The target is KDPG and KHG aldolase from fabids.

Target sequence: MQILSAYEAGAKIVKVYPVSALGGIRYISALKKPFPQIPLVASQGITIDSIGEYILQGASSVVLSDAIFDKEAIAEYNFEKIFKLAHSAALLGNKAVKR

Starting minibinder sequence: GGSFVQKNGIVITVFPLNGDVIFTVSFPKDQDVDPDDVKRALRKKIPNAELEKEKEDDDLYMFMFRAKDGDEDDVTDAVIEVMADKFGFDFFPN

Predicted structure:
């Protein structure tokens, strides 16, 4: 009901948080059945390996946190390594939107 | 593939780093969204953000920013709002 109410207030994108605790990819799939036209941002607990499936099942966007990245790279301010990991996630997202 | 909704393929990362917040955002090229407009909008919405790295592949754009003295939750919502606006949606935070 909250998602329908937010959608009825205007054409809006909706953040689904904390998505992993709500059922993850299965919850996104379930939401897209009654609300196929509502763009969803999936946030919390998303692993790099799951990015593609979130998008394939109907998430418009995903939000990832430091829990996915190498703690040593963050602690050492290794921006090159952090950027490379984020770029790998971006490639998985892009692959999922293609045929 | 999707049968009745567009997949925008936007990937966002946000995390704290020693009092700052690092964020990345990526999106596909073929969305009629100007990457310079996205960078400009991100700097405008998060004025304490400085561009650290960027990359353009064959099929996507990606930016990494460092928001000095940023708040992780505020930055996350700001990035979502900018990206939603550039792709034609309004953001409604929970």
């Amino acid at each position: 009901m909250q998602i329908l109410s937010a959608y009825e207030a205007g054409a809006k994108i909706v953040k689904v948080y904390p998505v992993s605790a709500l059922g993850g990819i299965r919850y996104i799939s379930a939401l897209k059945k009654p609300f196929p036209q509502i763009p969803l941002v999936a946030s919390q607990g998303i692993t790099i390996d799951s990015i593609g499936e979130y998008i394939l099942q109907g998430a418009s966007s995903v939000v990832l946190s430091d829990a996915i990245f190498d703690k040593e790279a963050i602690a050492e301010y290794n921006f090159e390594k952090i950027f490379k990991l984020a770029h790998s996630a971006a490639l998985l997202g892009n692959k999922a939107v293609k045929r | 593939g999707g049968s009745f909704v567009q997949k925008n393929g936007i990937v966002i990362t946000v995390f704290p780093l020693n009092g700052d917040v690092i964020f990345t955002v990526s999106f596909p090229k073929d969305q009629d969204v100007d990457p310079d407009d996205v960078k400009r909008a991100l700097r405008k919405k998060i004025p304490n953000a400085e561009l650290e790295k960027e990359k353009e592949d064959d099929d996507l754009y990606m930016f990494m920013f460092r928001a000095k003295d940023g708040d992780e939750d505020d930055v996350t919502d700001a990035v979502i709002e900018v990206m939603a606006d550039k792709f034609g949606f309004d953001f409604f935070p929970n």

All structures and binding effects described here were computed rather than measured, so they are best read as plausible estimates.

## Mutant 1: L60→V

Computed binding went up with L60→V, and this mutant became the parent, the design on which further replacements were made. On the binder's fourth strand, valine touched the same target helix residues as leucine had: A90, L91 and N94. Elsewhere, binder P28 reached target N94, while binder M64 left target F79. These small shifts did not clearly explain the gain.

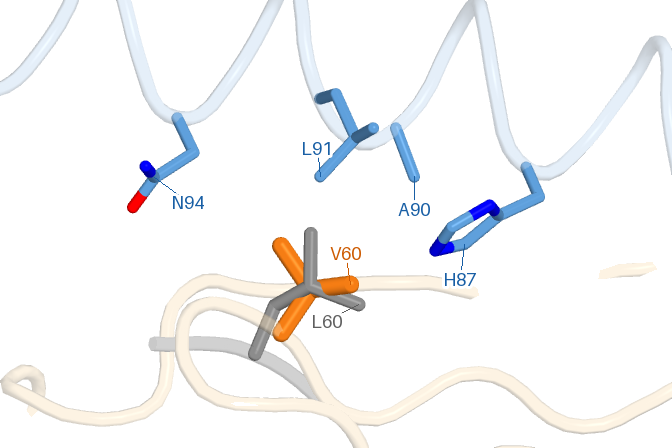
L60→V beside target H87, A90, L91 and N94, with the old side chain gray, the new one orange and target residues blue. Each close-up shows one of several predicted models, with close polar atoms joined by dashes; the text follows the consensus of the predictions, so the two can differ.

## Mutant 2: Q6→D + P16→M + D90→N

The modelled interaction got much weaker with Q6→D + P16→M + D90→N, so the parent was kept. Binder positions 6 and 16 had little or no contact before or after, and N90 gained contact with target I13 and a hydrogen bond to target S60. However, binder I10 lost its backbone hydrogen bond to target S60 and its contact with S61. Loosened strand pairing may have been the cost, though no single replacement could be blamed.

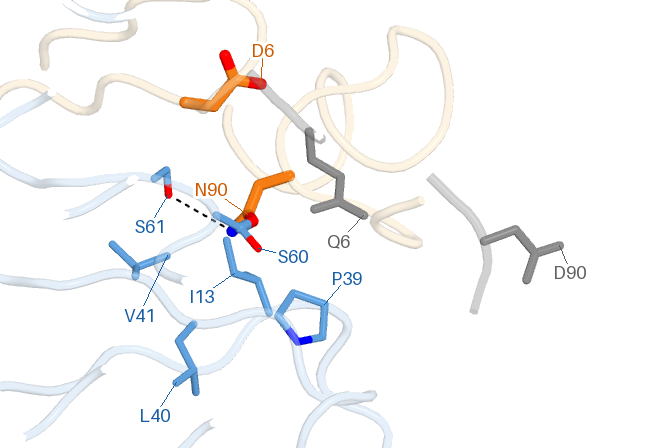
Q6→D and D90→N near target I13, P39, S60 and S61, with the old binder laid onto the new pose.

## Mutant 3: L17→F + V60→A + D90→K

L17→F + V60→A + D90→K gave a poorer predicted binder and was dropped. On the binder's first strand, F17 added target I82 to its neighbours Y77 and F79, but binder N18 lost its hydrogen bond to Y77. Binder A60 retained target N94 and fell short of A90 and L91, while binder position 90 stayed unengaged. Either loss might have outweighed the added contact.

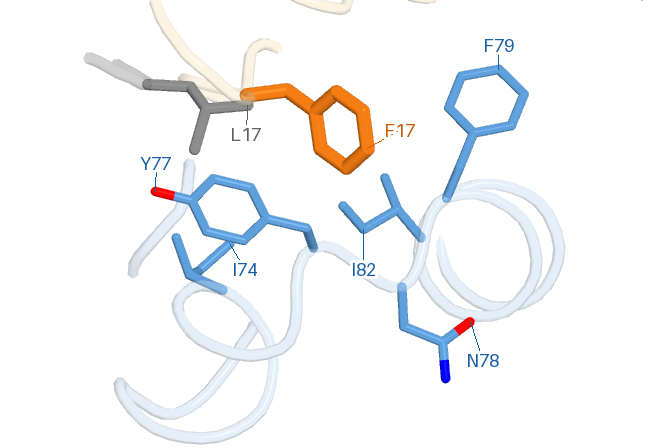
L17→F among target I74, Y77, F79 and I82.

## Mutant 4: K7→F + N8→R

K7→F + N8→R was predicted to strengthen binding, and both were carried forward. In the loop before the binder's first strand, K7 had rested on target I55. F7 instead lay against target I13, P39, V41, S60 and S61, with a backbone hydrogen bond to S60. Binder R8 settled against target V97, which asparagine had only grazed. Burying an aromatic ring in a largely nonpolar patch plausibly helped, although the replacements were not tested separately.

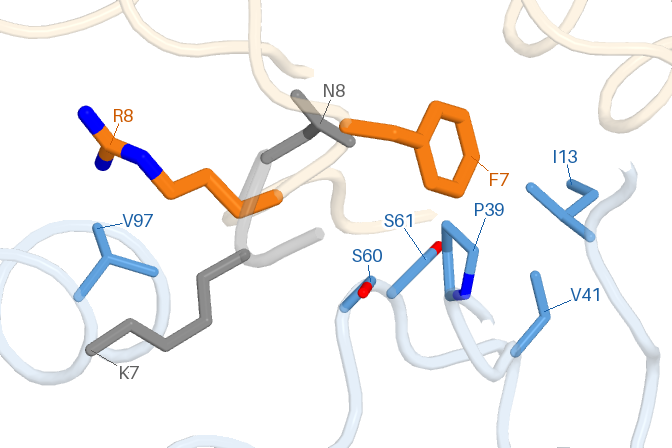
K7→F and N8→R with target I13, P39, V41, S60, S61 and V97, the old binder overlaid on the new pose.

## Mutant 5: F91→Y

F91→Y left computed binding about the same and was not adopted. In the binder's C-terminal loop, either ring lay against target I13 and K15, and the added hydroxyl found no new partner.

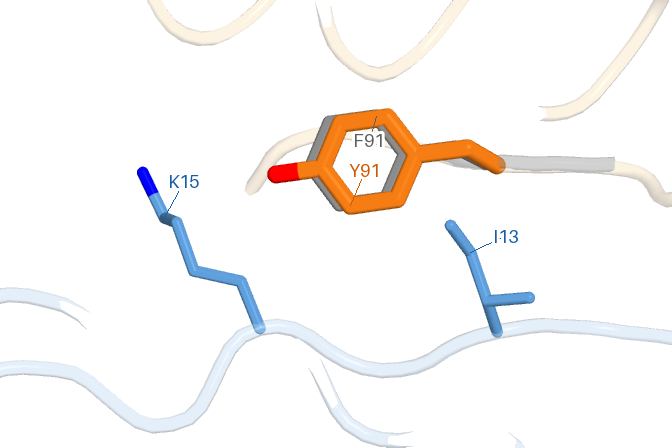
F91→Y against target I13 and K15.

## Mutant 6: M62→L

With M62→L the modelled interaction was essentially unchanged, and the parent stayed. Leucine on the binder's fourth strand covered target F83, A86 and H87 as methionine had, suggesting that this helix face accepts either medium-sized hydrophobic side chain.

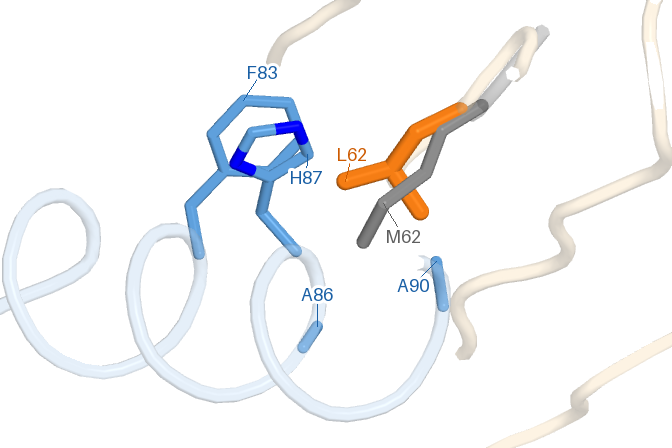
M62→L facing target F83, A86, H87 and A90.

## Mutant 7: F89→L + F91→Y + F92→Y

F89→L + F91→Y + F92→Y was predicted neither to stabilize nor to destabilize the complex, and was set aside. In the binder's C-terminal loop, L89 held target A11 and I13 but lost P39. The tyrosines kept their predecessors' contacts, Y91 with target I13 and K15, and Y92 with target K12. The loop apparently tolerated conservative replacements.

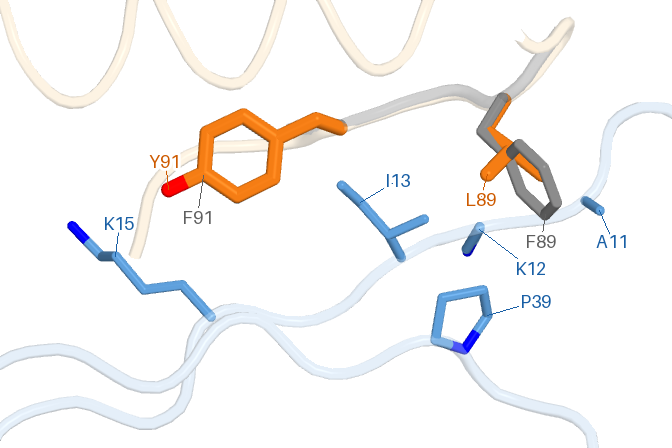
F89→L and F91→Y near target A11, K12, I13, K15 and P39.

## Mutant 8: K53→M + D57→S + D59→N

Computed binding held level after K53→M + D57→S + D59→N, leaving the parent in place. On the binder's third strand, M53 touched target F79, E80 and F83 just as lysine had, and binder S57 preserved the hydrogen bond to target H87. Binder N59 gave up the salt bridge to target K98, but binder D30 formed one instead, perhaps compensating.

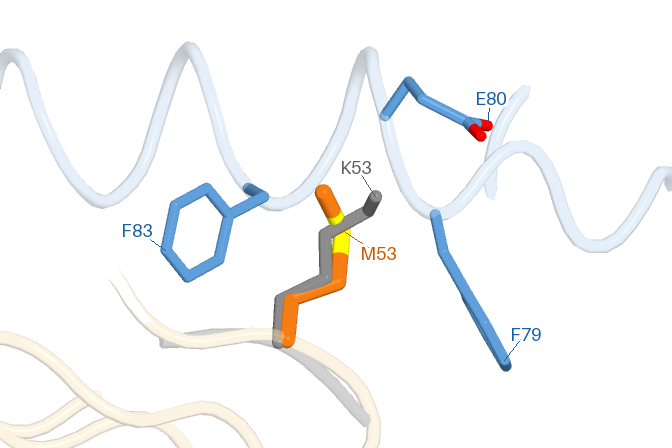
K53→M beside target F79, E80 and F83.

## Mutant 9: D59→K + I80→H + F92→W

D59→K + I80→H + F92→W was predicted to destabilize the complex greatly and was discarded. Binder K59 traded the salt bridge with target K98 for contact with L91. On the binder's second helix, H80 touched target I13 and V41 rather than K15 and V41, and binder W92 left target K12. The pose shifted, and binder F7 lost much of its hold. A polar ring may have suited position 80 poorly, but the other replacements could also have contributed.

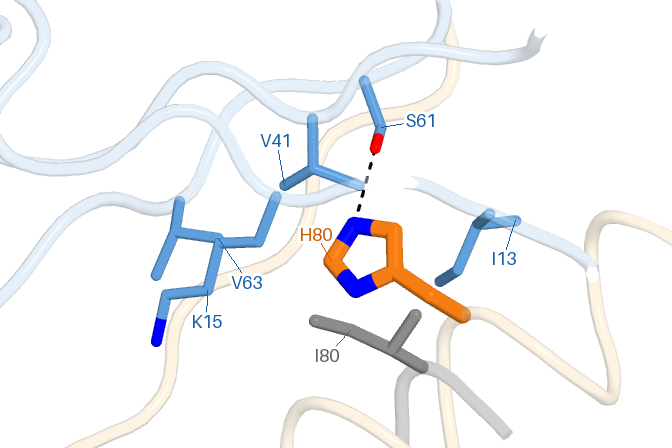
I80→H among target I13, K15, V41, S61 and V63.

## Mutant 10: D59→A + I80→T

Computed binding went down sharply with D59→A + I80→T, and the parent was retained. Binder A59 could not form the salt bridge to target K98. Binder T80 only brushed target I13 and V41, whereas isoleucine had sat against K15 and V41. Since mutant 8 tolerated losing D59, suspicion fell on the smaller, more polar residue at 80, although that earlier mutant had a substitute salt bridge.

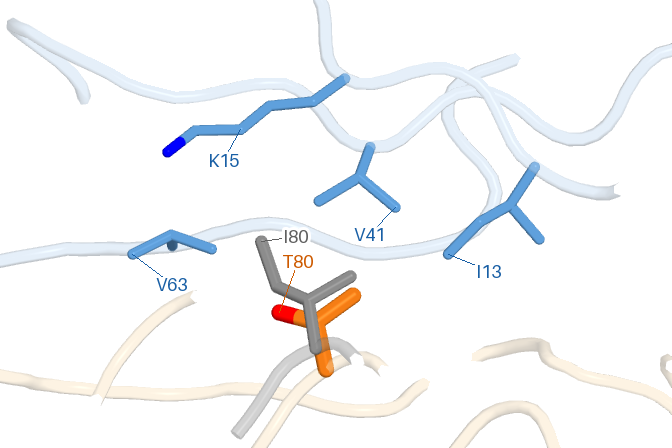
I80→T near target I13, K15, V41 and V63.

## Mutant 11: F89→L

F89→L alone made no appreciable difference to predicted binding and was not kept. Here leucine preserved the binder loop's contacts with target A11, I13 and P39, so this nonpolar patch did not seem to require an aromatic ring.

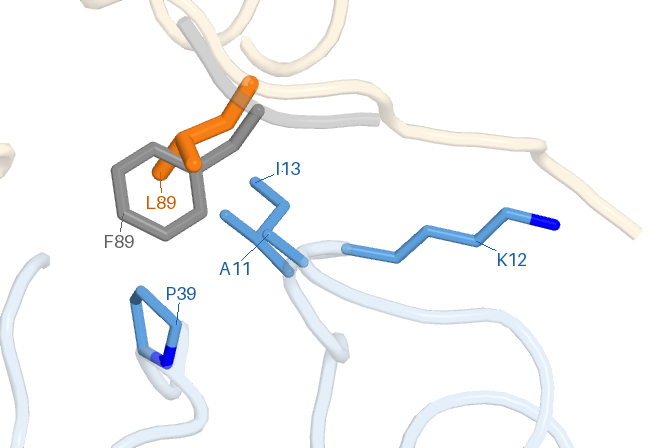
F89→L beside target A11, K12, I13 and P39.

## Mutant 12: I12→K + E72→D

I12→K + E72→D was predicted to weaken binding, so the parent stood. On the binder's first strand, lysine kept the backbone pairing with target V62 and L64 and the contact with V63, and added a hydrogen bond to S61. Binder D72 lost only a glancing contact with target S65. The cost may have come from placing a charge against nonpolar V63, or from binder L17 parting with target I74.

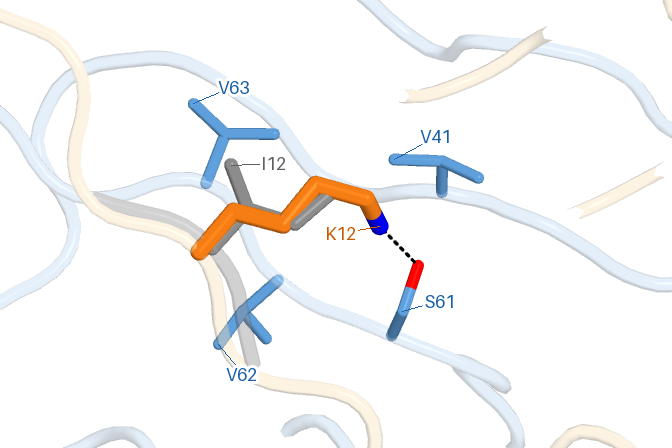
Binder I12→K with target V41, S61, V62 and V63.

## Mutant 13: F7→Y + T13→F

F7→Y + T13→F produced a far poorer predicted binder and was rejected. Binder Y7 left the patch around target I13, P39 and V41 for target V97, which binder R8 no longer touched. On the first strand, binder F13 added target I68, A86 and A89 to threonine's contacts with L64 and F69. The hydroxyl may have been hard to bury, or the bulk at 13 may have altered the fit. Either way, the new contacts did not rescue it.

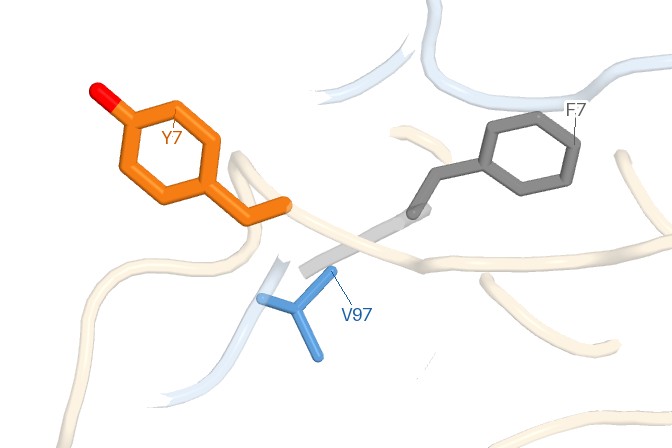
F7→Y and target V97, with the old binder laid onto the new pose.

## Mutant 14: T76→E

The modelled interaction stayed about as strong with T76→E, and the parent remained. On the binder's second helix, glutamate kept the contact with target V63 and added a salt bridge to K15 and a hydrogen bond to S43. The cost of stripping water from charged groups may have offset these bonds.

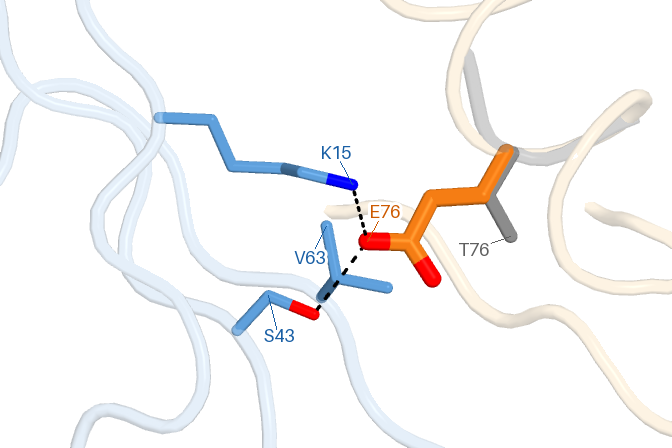
T76→E with target K15, S43 and V63.

## Mutant 15: F7→W + F89→E + D90→E

Computed binding went down with F7→W + F89→E + D90→E, and none was retained. Binder W7 still touched target I13, P39 and S60, but not V41 or S61. In the binder's C-terminal loop, E89 lost target A11, I13 and P39, and E90 lost the backbone hydrogen bonds to target A11 and I13. Because leucine had been tolerated at 89, a charge facing that nonpolar patch was a plausible contributor.

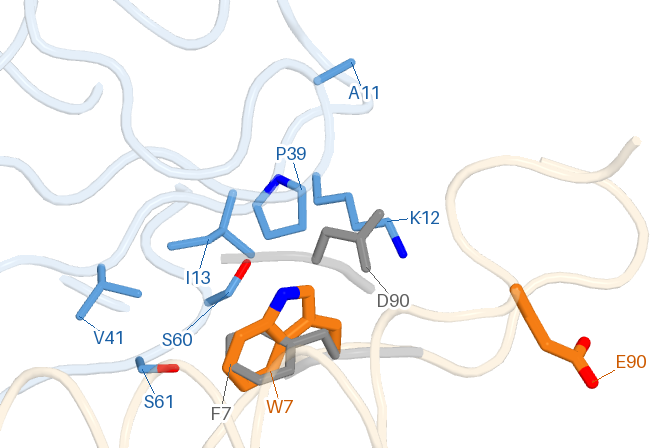
F7→W and D90→E near target A11, I13, P39, V41 and S60.

## Mutant 16: F15→M + T76→E + F91→Y

F15→M + T76→E + F91→Y was predicted to stabilize the complex and became the parent. On the binder's first strand, M15 kept target I74 and I82 while releasing D66 and F69. Binder E76 again bonded to target K15 and S43, and binder Y91 stayed against target I13 and K15. Those two replacements had each been neutral alone, so the gain presumably came from flexible methionine fitting better or from the combination. F15→M was never tested by itself.

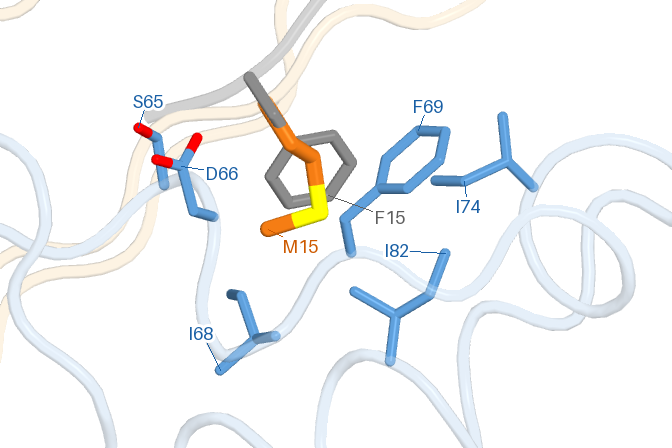
F15→M among target D66, F69, I74 and I82.

## Mutant 17: D57→E + F89→Y

Predicted binding was about the same after D57→E + F89→Y, so neither was adopted. Binder E57 lost its loop's hydrogen bond to target H87, while binder Y89 added target K12 to its contacts with A11, I13 and P39. The effects may have cancelled, or both may have been small.

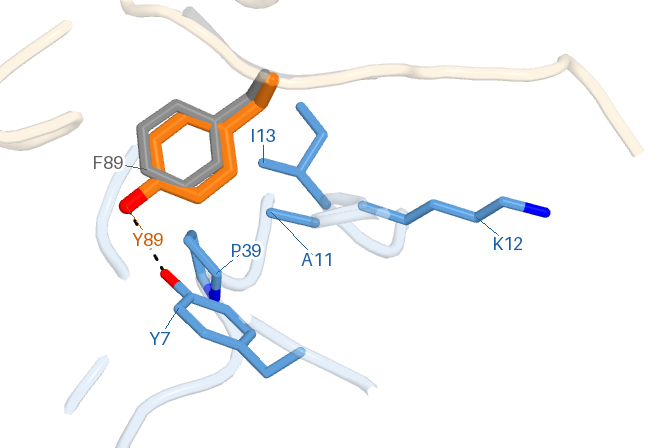
F89→Y beside target Y7, A11, K12, I13 and P39.

## Mutant 18: A84→S

A84→S was predicted to weaken binding severely, and the parent was kept. On the binder's second helix, serine touched target I13 just as alanine had, so the contacts did not explain the drop. One possibility is that a hydroxyl was buried against isoleucine without a hydrogen-bond partner.

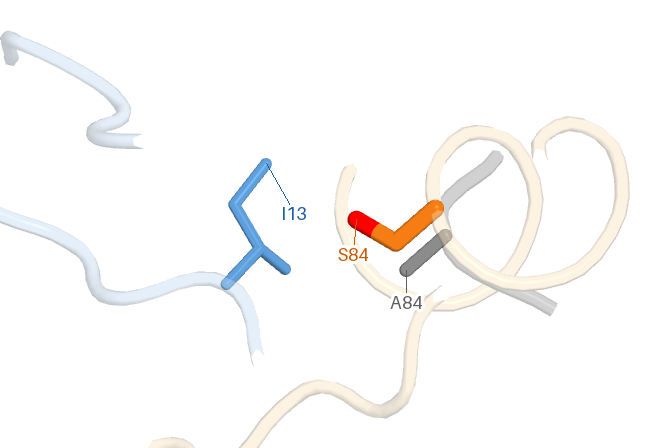
A84→S against target I13.

## The final design and what the predictions favor

The best design was mutant 16, a far better predicted binder than the starting design. It carried K7→F + N8→R + F15→M + L60→V + T76→E + F91→Y.

Final sequence: GGSFVQFRGIVITVMPLNGDVIFTVSFPKDQDVDPDDVKRALRKKIPNAELEKEKEDDDVYMFMFRAKDGDEDDVEDAVIEVMADKFGFDYFPN

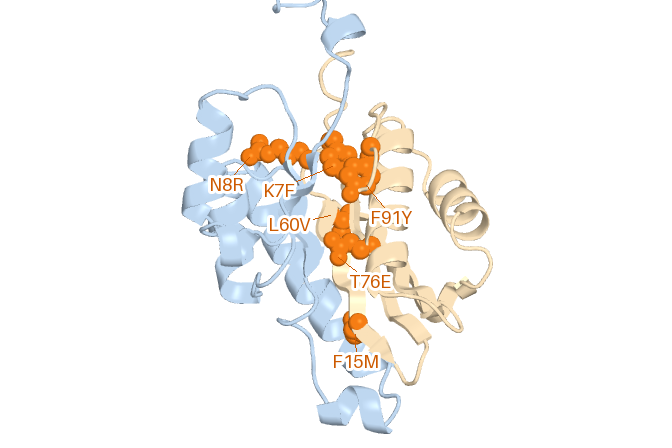
The whole final complex, with the target pale blue, the binder pale orange and side chains that differ from the start as orange spheres.

The predictions favor a binder whose residues 9 to 14 pair, backbone to backbone, with target S60 to L64. On one side, binder M15, L17, I22, M62 and M64 offer hydrophobic side chains to the target surface from I74 to H87. Leucine served as well as methionine at binder position 62, and valine was preferred to leucine at 60.

On the other side, the predictions favor nonpolar cover for target I13, P39 and V41. The binder supplied it with phenylalanine at 7, isoleucine at 80, alanine at 84, leucine or an aromatic residue at 89, and phenylalanine or tyrosine at 91, alongside backbone hydrogen bonds from D90. Polar side-chain contacts from binder positions 57, 59 and 76 appeared more negotiable.

The clearest thing to avoid is serine at binder position 84. With less certainty, because they came with other replacements, the predictions also disfavor polar residues at 80, charges at 12 or 89, larger rings at 7, phenylalanine at 13 and alanine at 60.